# Mutating a minibinder against a DUF4287 protein

The target was a DUF4287 domain-containing protein from Alphaproteobacteria, or possibly a single domain of it.

Target sequence: MPLDLNYLPGIEKKTGKTTKDFVALAVAKGLGDPTIKPGVRIAWLKQDFGLGHGHAMFMAHAIRDALLEGN

The starting design was a helical minibinder of 77 residues: SLEEKLARIFREVSDKMKEVGSDDNDEAAIESIIYFYEDGNEDAEEEYEEFLDDVKDNEKKVEILKELRVKLKKVLQ

The predicted pose of the binder on its target:
């Protein structure tokens, strides 16, 4: 079974931002290298956007996947 | 199939977590951990440990998450 991505709409509702928006913000912040450890993006998401730890983990994962596909 | 085994693990662990008071944030973390392990991401262990630390004050959640790691290691070896 593919992983459930239901959490993305909830994150969008809370923050007003999509995965694409977070990718652009990560790049602007200097976090656009897909080899950056996920803990760095997780901390950033928690600090700047108020995500809970699990939602931050989920979004950091989604950001990394989007960056890898952009290669 | 691996996908079926991982889905079973997610449901089993999520059900146990709900019995001890999990929320949507905890479930998102569990799903993310499974995905990191399935992907073979070298950071999977670190991210698992970060979430374990996040819930460390709830010993029942900690026990369930240790079971999660054991189940994932077995399926993905």

The site on the target combined a largely nonpolar surface (Leu3, Tyr7, Met57, Phe58), a stretch from Gly52 to His55 where a loop entered a helix, and charged residues including Lys37, Arg64 and Asp65. The starting binder met it with helices 2 and 3. All structures and outcomes here reflect how a computational model saw the interface, and none was measured in a laboratory. Each step mutated the running best, initially the starting design, and was compared with it.

## Around target Met57 and Lys37

The p.Ala29Leu variant of the binder was predicted to engage the target far less strongly than the running best did, and was dropped. Binder Ala29, in helix 2, had only grazed target Gly54 and Met57, and with leucine the complex could not be modelled reliably. The likely reason was a lack of room: a small residue with little contact does not necessarily border a cavity.

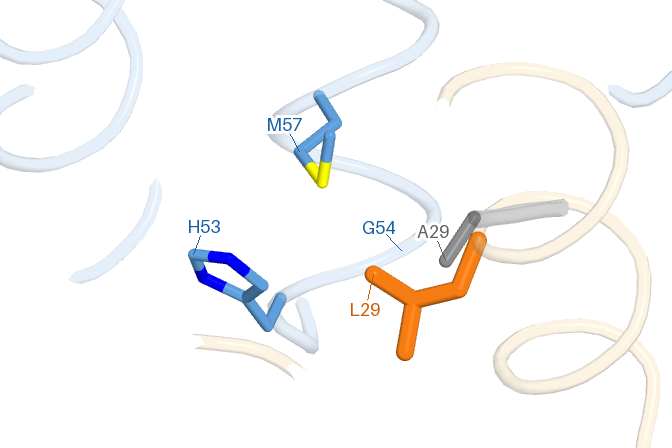
The p.Ala29Leu mutation, with the old side chain in gray, the new one in orange, and target His53, Gly54 and Met57 in blue. The close-ups each come from a single predicted structure, whose polar contacts are dashed; some don't hold up in repeat predictions, and the text doesn't count them.

Versus the running best, the p.Ile33Lys variant was probably the weaker binder, as modelled. Binder Ile33, a turn further along helix 2, had rested against target Met57, whereas the lysine variant found no dependable placement. A charged amine was presumably a poor partner for the nonpolar methionine, and isoleucine stayed.

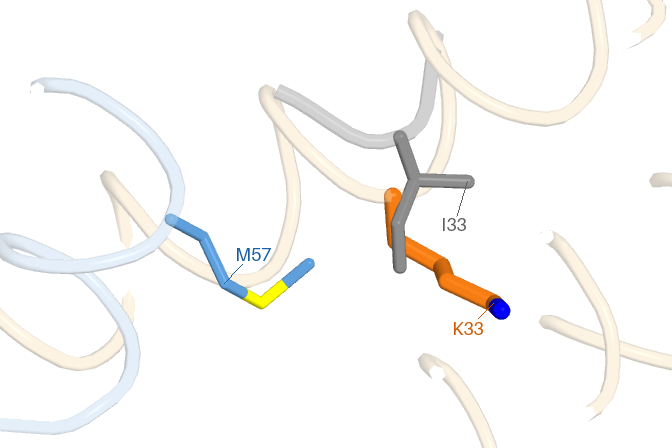
The p.Ile33Lys mutation beside target Met57.

Of the two, the running best and the p.Asp43Ile variant, the better predicted binder was the running best. Binder Asp43, in helix 3, had formed a salt bridge with target Lys37 and lain against Pro38. The variant's position on the target was uncertain. Isoleucine might suit a proline ring but cannot pair with lysine's charge, which suggested that the salt bridge mattered.

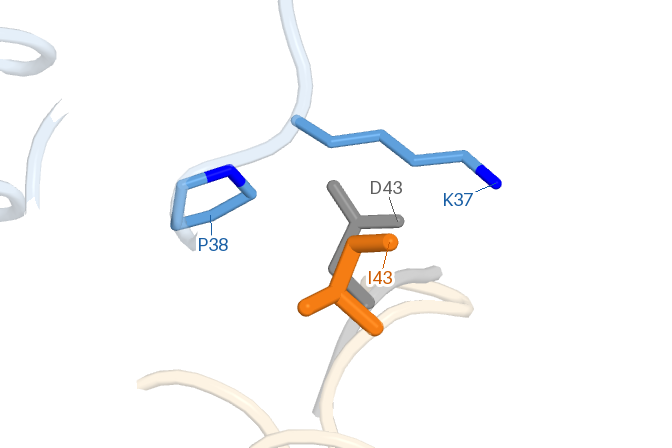
The p.Asp43Ile mutation with target Lys37 and Pro38.

## The target's N-terminal segment

The p.Glu27Ile variant was predicted to engage the target about as strongly as the running best did, and was not kept. Binder Glu27, in helix 2, had leaned on target Tyr7. Isoleucine did likewise, and its backbone also hydrogen-bonded to that tyrosine. Either side chain apparently offered the ring enough surface, and the added bond brought no evident benefit.

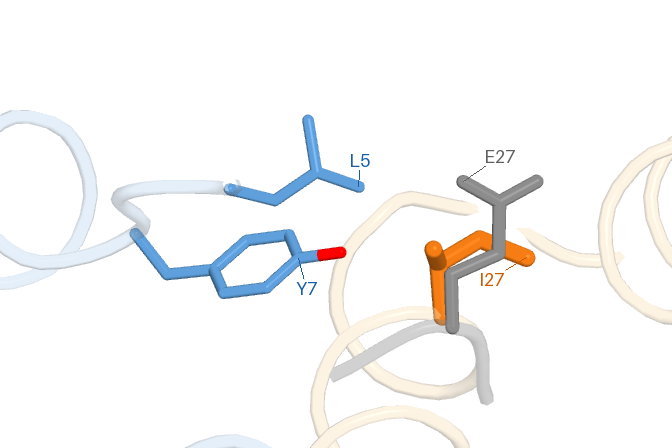
The p.Glu27Ile mutation near target Leu5 and Tyr7.

Versus the running best, the p.Glu31Tyr variant was predicted to be the stronger binder, and it became the new running best. Binder Glu31, in helix 2, had contacted target Leu3, Asp4, Tyr7 and Phe58, with a hydrogen bond to the Asp4 backbone. Tyrosine instead settled among target Met1, Leu5, Tyr7 and Phe58. An aromatic ring plausibly suited these nonpolar surroundings better than a carboxylate, which is costly to withdraw from water.

Neighboring contacts shifted as well and may have contributed. Binder Ile34 reached target Met1, binder Glu38 hydrogen-bonded to the Met1 backbone, binder Ala28 traded target His55 for Gly54, and binder Tyr35 lost its contact with target His61.

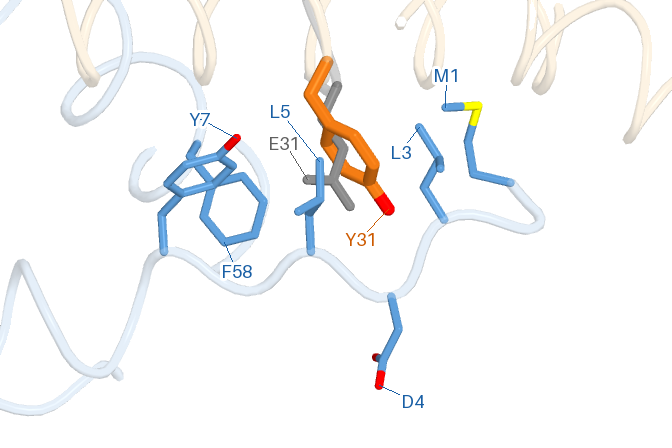
The p.Glu31Tyr mutation among target Met1, Leu3, Asp4, Leu5, Tyr7 and Phe58.

## Target Gly52 to His55

Between the running best, now carrying Tyr31, and its p.Asp54Tyr variant, the prediction favored the running best. In binder helix 3, both aspartate and tyrosine lay against target His53, and the variant even added a contact between binder Ala29 and target Met57. The contacts did not explain the decline.

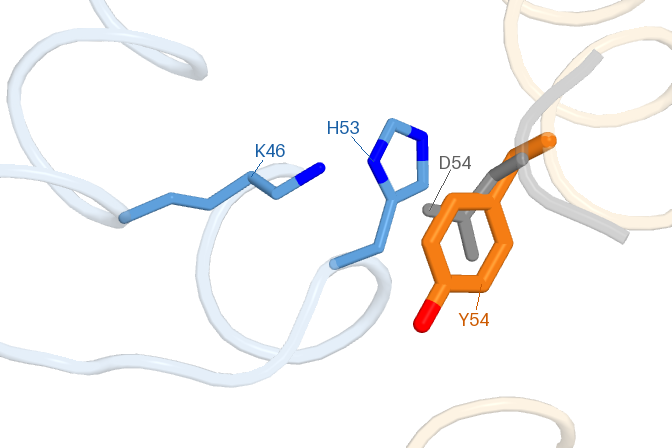
The p.Asp54Tyr mutation with target Lys46 and His53.

The p.Asn25Asp variant was computed to engage the target more strongly than the running best did, and was carried forward. Binder Asn25, in helix 2, had touched target Gly52 and His55 and hydrogen-bonded to the His55 backbone. Aspartate fitted against Gly52 and Gly54 and bonded to the backbone of His53, Gly54 and His55. Binder Ala28 also regained target His55, and the salt bridge from binder Asp43 to target Lys37 reappeared.

The first turn of a helix exposes backbone NH groups and carries a partial positive charge. Aspartate, nearly the same size as asparagine but negative and able to accept hydrogen bonds at both oxygens, probably capped this target helix better.

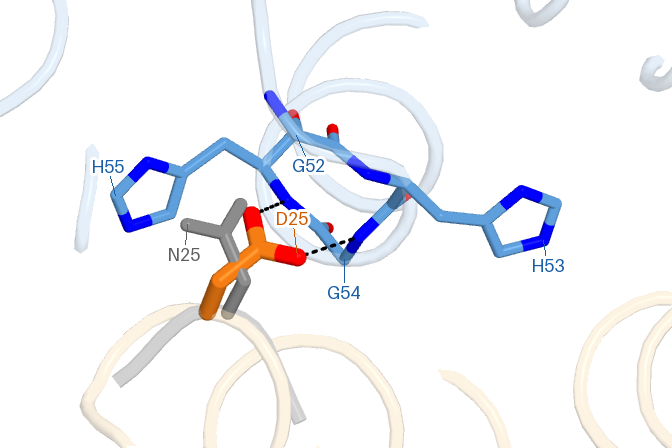
The p.Asn25Asp mutation alongside target Gly52, His53, Gly54 and His55.

Versus the running best, now p.Asn25Asp + p.Glu31Tyr, the p.Asp25Tyr variant was expected to be a much weaker binder and was discarded. Where binder Asp25 had bonded to the target backbone from His53 to His55, tyrosine yielded no trustworthy arrangement of the complex. Its neutral ring was probably too bulky for this spot and unable to reproduce the cap.

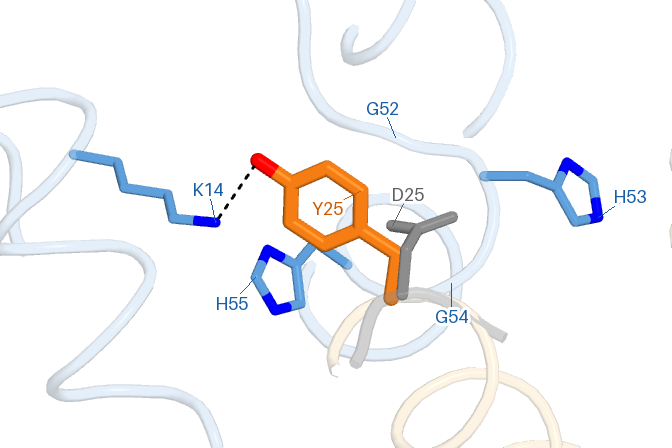
The p.Asp25Tyr mutation with target Lys14 and Gly52 through His55.

Of the running best and the p.Asp24Glu variant, neither was clearly the better predicted binder, so aspartate stayed. Both acids at this helix 2 position rested on target Tyr7 and hydrogen-bonded to His55, suggesting room for the extra methylene. The bridge between binder Asp43 and target Lys37 disappeared without apparent cost, so its loss alone may not have explained the earlier p.Asp43Ile result.

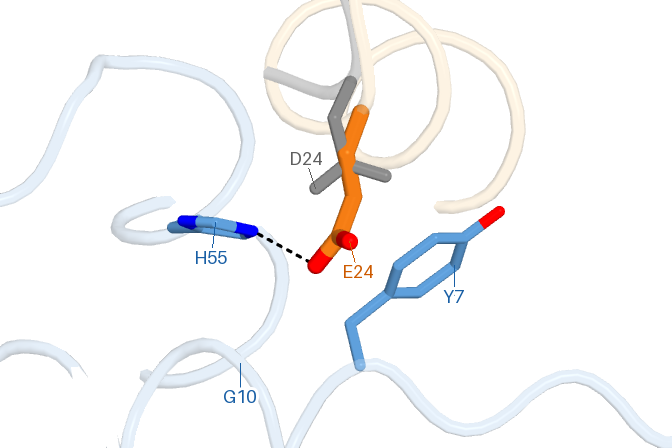
The p.Asp24Glu mutation near target Tyr7, Gly10 and His55.

The p.Ala28Asp variant was modelled as engaging the target far less strongly than the running best did, and was set aside. The methyl group of binder Ala28, in helix 2, had nestled among target Tyr7, Gly54 and His55. With aspartate, no convincing bound structure emerged. The mutation likely forced both bulk and charge into a snug, sheltered space.

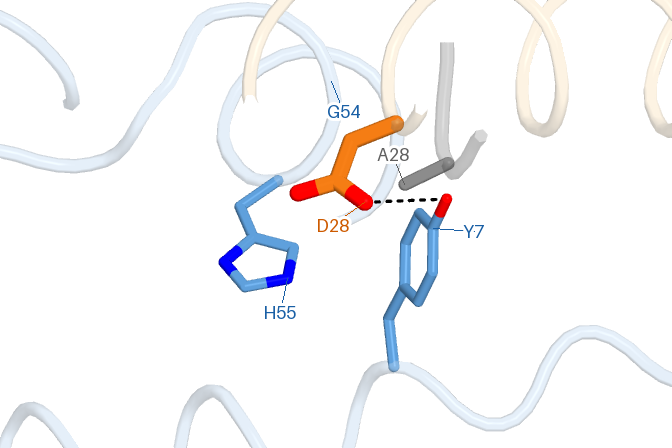
The p.Ala28Asp mutation among target Tyr7, Gly54 and His55.

Versus the running best, the p.Phe51Gln variant was predicted to be the weaker binder, and phenylalanine was retained. Binder Phe51, in helix 3, had pressed against target His53, while glutamine only skimmed His53 and Met57. A salt bridge from binder Asp54 to target Lys46 was also lost. A flexible polar amide seemed a poor substitute for a broad ring beside the histidine.

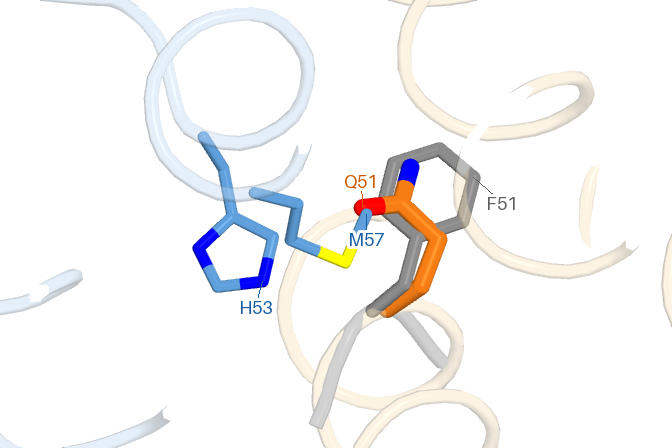
The p.Phe51Gln mutation with target His53 and Met57.

## Binder helix 1 and target His61

Of the two, the running best and the p.Ala7Leu variant, the running best was expected to bind better. Binder Ala7, in helix 1, had scarcely reached target Leu3, and leucine contacted Met1 instead. Binder Tyr31 gained a hydrogen bond to the target Pro2 backbone, and binder Tyr35 met target Leu3. However, binder Phe10 lost target Leu3 and Leu5, and binder Glu3 lost target Pro2. The larger side chain may have nudged the target's N-terminal segment into a less favorable position.

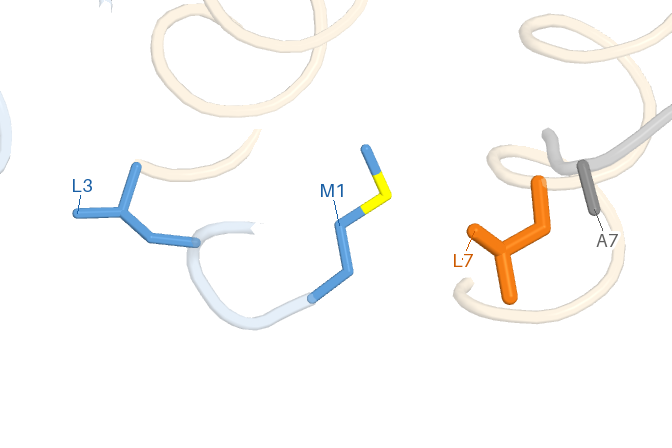
The p.Ala7Leu mutation near target Met1 and Leu3.

The p.Phe36Ala variant was predicted to engage the target more strongly than the running best did, and replaced it. Binder Phe36, in helix 2, had lain against target His61, which alanine hardly reached. Binder Glu47, from helix 3, now contacted that histidine and hydrogen-bonded to it. Removing the ring apparently made way for a more suitable polar partner.

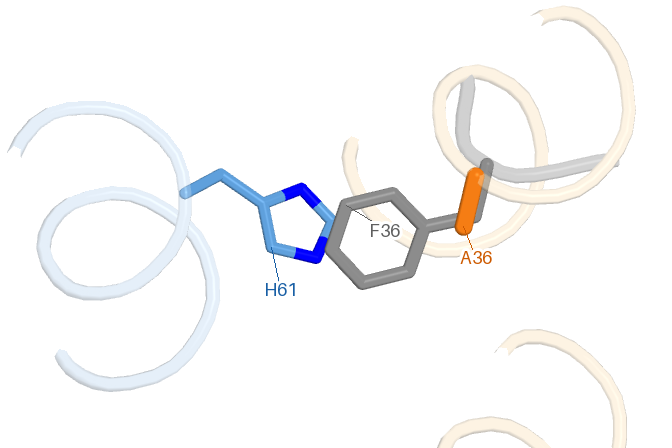
The p.Phe36Ala mutation beside target His61.

Versus the running best, now including Ala36, the p.Glu3Ala variant was computed to be about an equally good binder and was not adopted. Binder Glu3, in helix 1, had no persistent target contact in this design, and alanine merely brushed target Pro2, consistent with a peripheral position. Binder Asp24 lost its contacts with target Tyr7 and His55 without an evident penalty.

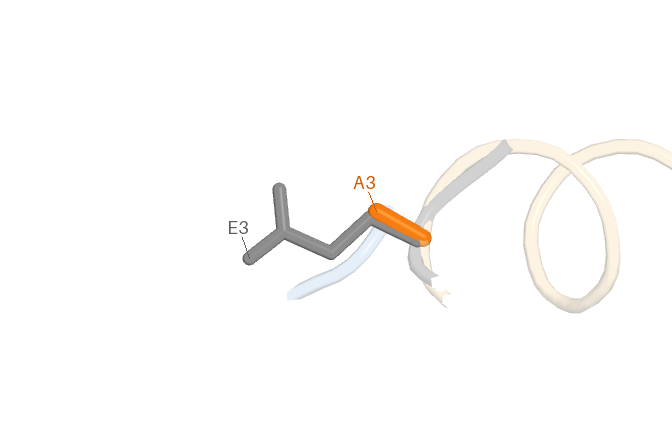
The p.Glu3Ala mutation, with no target residue near enough to be drawn.

## Target Gly52 to His55 and Leu3 revisited

Of the running best and the p.Asp25Leu variant, the better predicted binder was by far the running best. Leucine in helix 2 touched target Gly52 and His55, but could not make aspartate's hydrogen bonds to the backbone from His53 to His55. Binder Asp24 also lost target Tyr7 and His55, and binder Phe10 lost target Leu3. New contacts from binder Tyr31 to target Pro2, and from binder Tyr35 to Pro2 and Leu3, did not compensate. Together with the asparagine and tyrosine results, this pointed to a need for a compact hydrogen-bond acceptor.

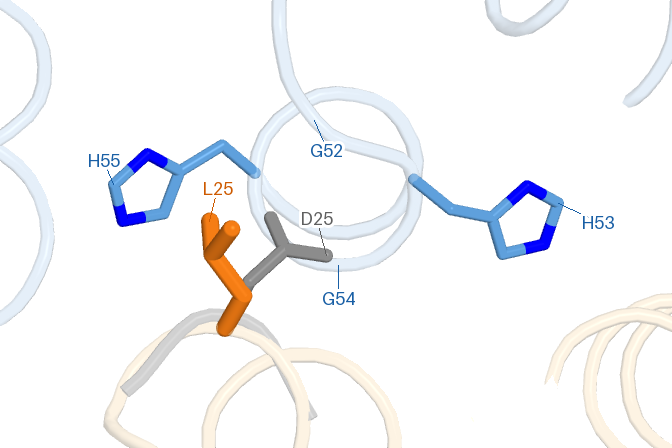
The p.Asp25Leu mutation alongside target Gly52, His53, Gly54 and His55.

The p.Arg11Glu variant was expected to engage the target about as strongly as the running best did, and arginine stayed. Binder Arg11, in helix 1, had made no lasting target contact, and glutamate only grazed target Leu3. The position was probably too far from the target's charged groups for a charge reversal to matter.

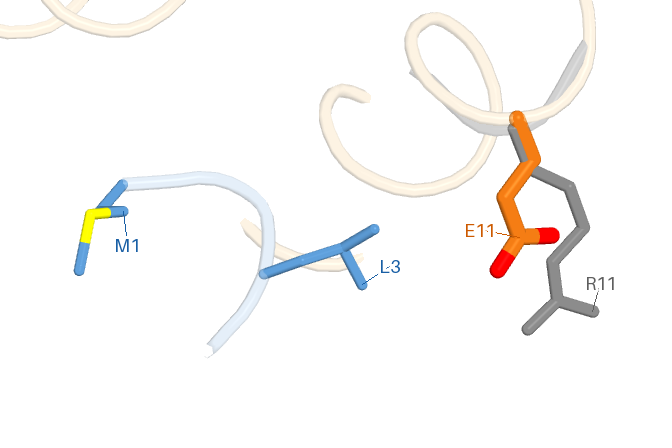
The p.Arg11Glu mutation near target Met1 and Leu3.

## The whole interface

The overall best was p.Asn25Asp + p.Glu31Tyr + p.Phe36Ala, which had a confidently modelled interface and was predicted to bind far better than the starting design.

Final sequence: SLEEKLARIFREVSDKMKEVGSDDDDEAAIYSIIYAYEDGNEDAEEEYEEFLDDVKDNEKKVEILKELRVKLKKVLQ

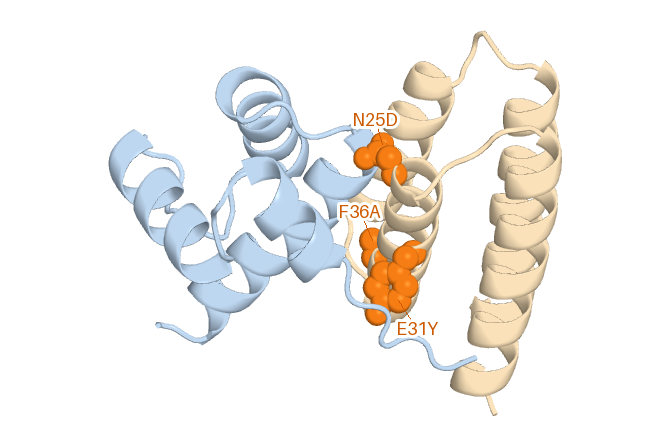
The final complex, with the target in pale blue, the binder in pale orange, and the side chains changed by p.Asn25Asp + p.Glu31Tyr + p.Phe36Ala as orange spheres.

The predictions favored an interface carried mainly by binder helix 2. They preferred aspartate at position 25 to cap the target backbone from His53 to His55, and an aromatic tyrosine at 31 among target Leu3, Leu5, Tyr7 and Phe58. They also favored small side chains at binder positions 28 and 29, a nonpolar one at 33 against target Met57, and alanine at 36, which seemed to let binder Glu47 reach target His61.

In helix 3, they favored aspartate at 43 near target Lys37, with phenylalanine at 51 and aspartate at 54 beside target His53. Binder positions 3, 11, 24 and 27 tolerated the substitutions tried. Other modelled contacts were never directly tested: binder Phe10 with target Leu3 and Leu5, Ser32 with target Met57 and Phe58, Tyr35 with target Asp65, and Asp39 with target Arg64.

The changes to avoid in the binder, as predicted, were added bulk at 7 or 29, charge at 28 or 33, a polar amide replacing the ring at 51, and large hydrophobic or aromatic replacements for the aspartates at 43, 54 and, above all, 25.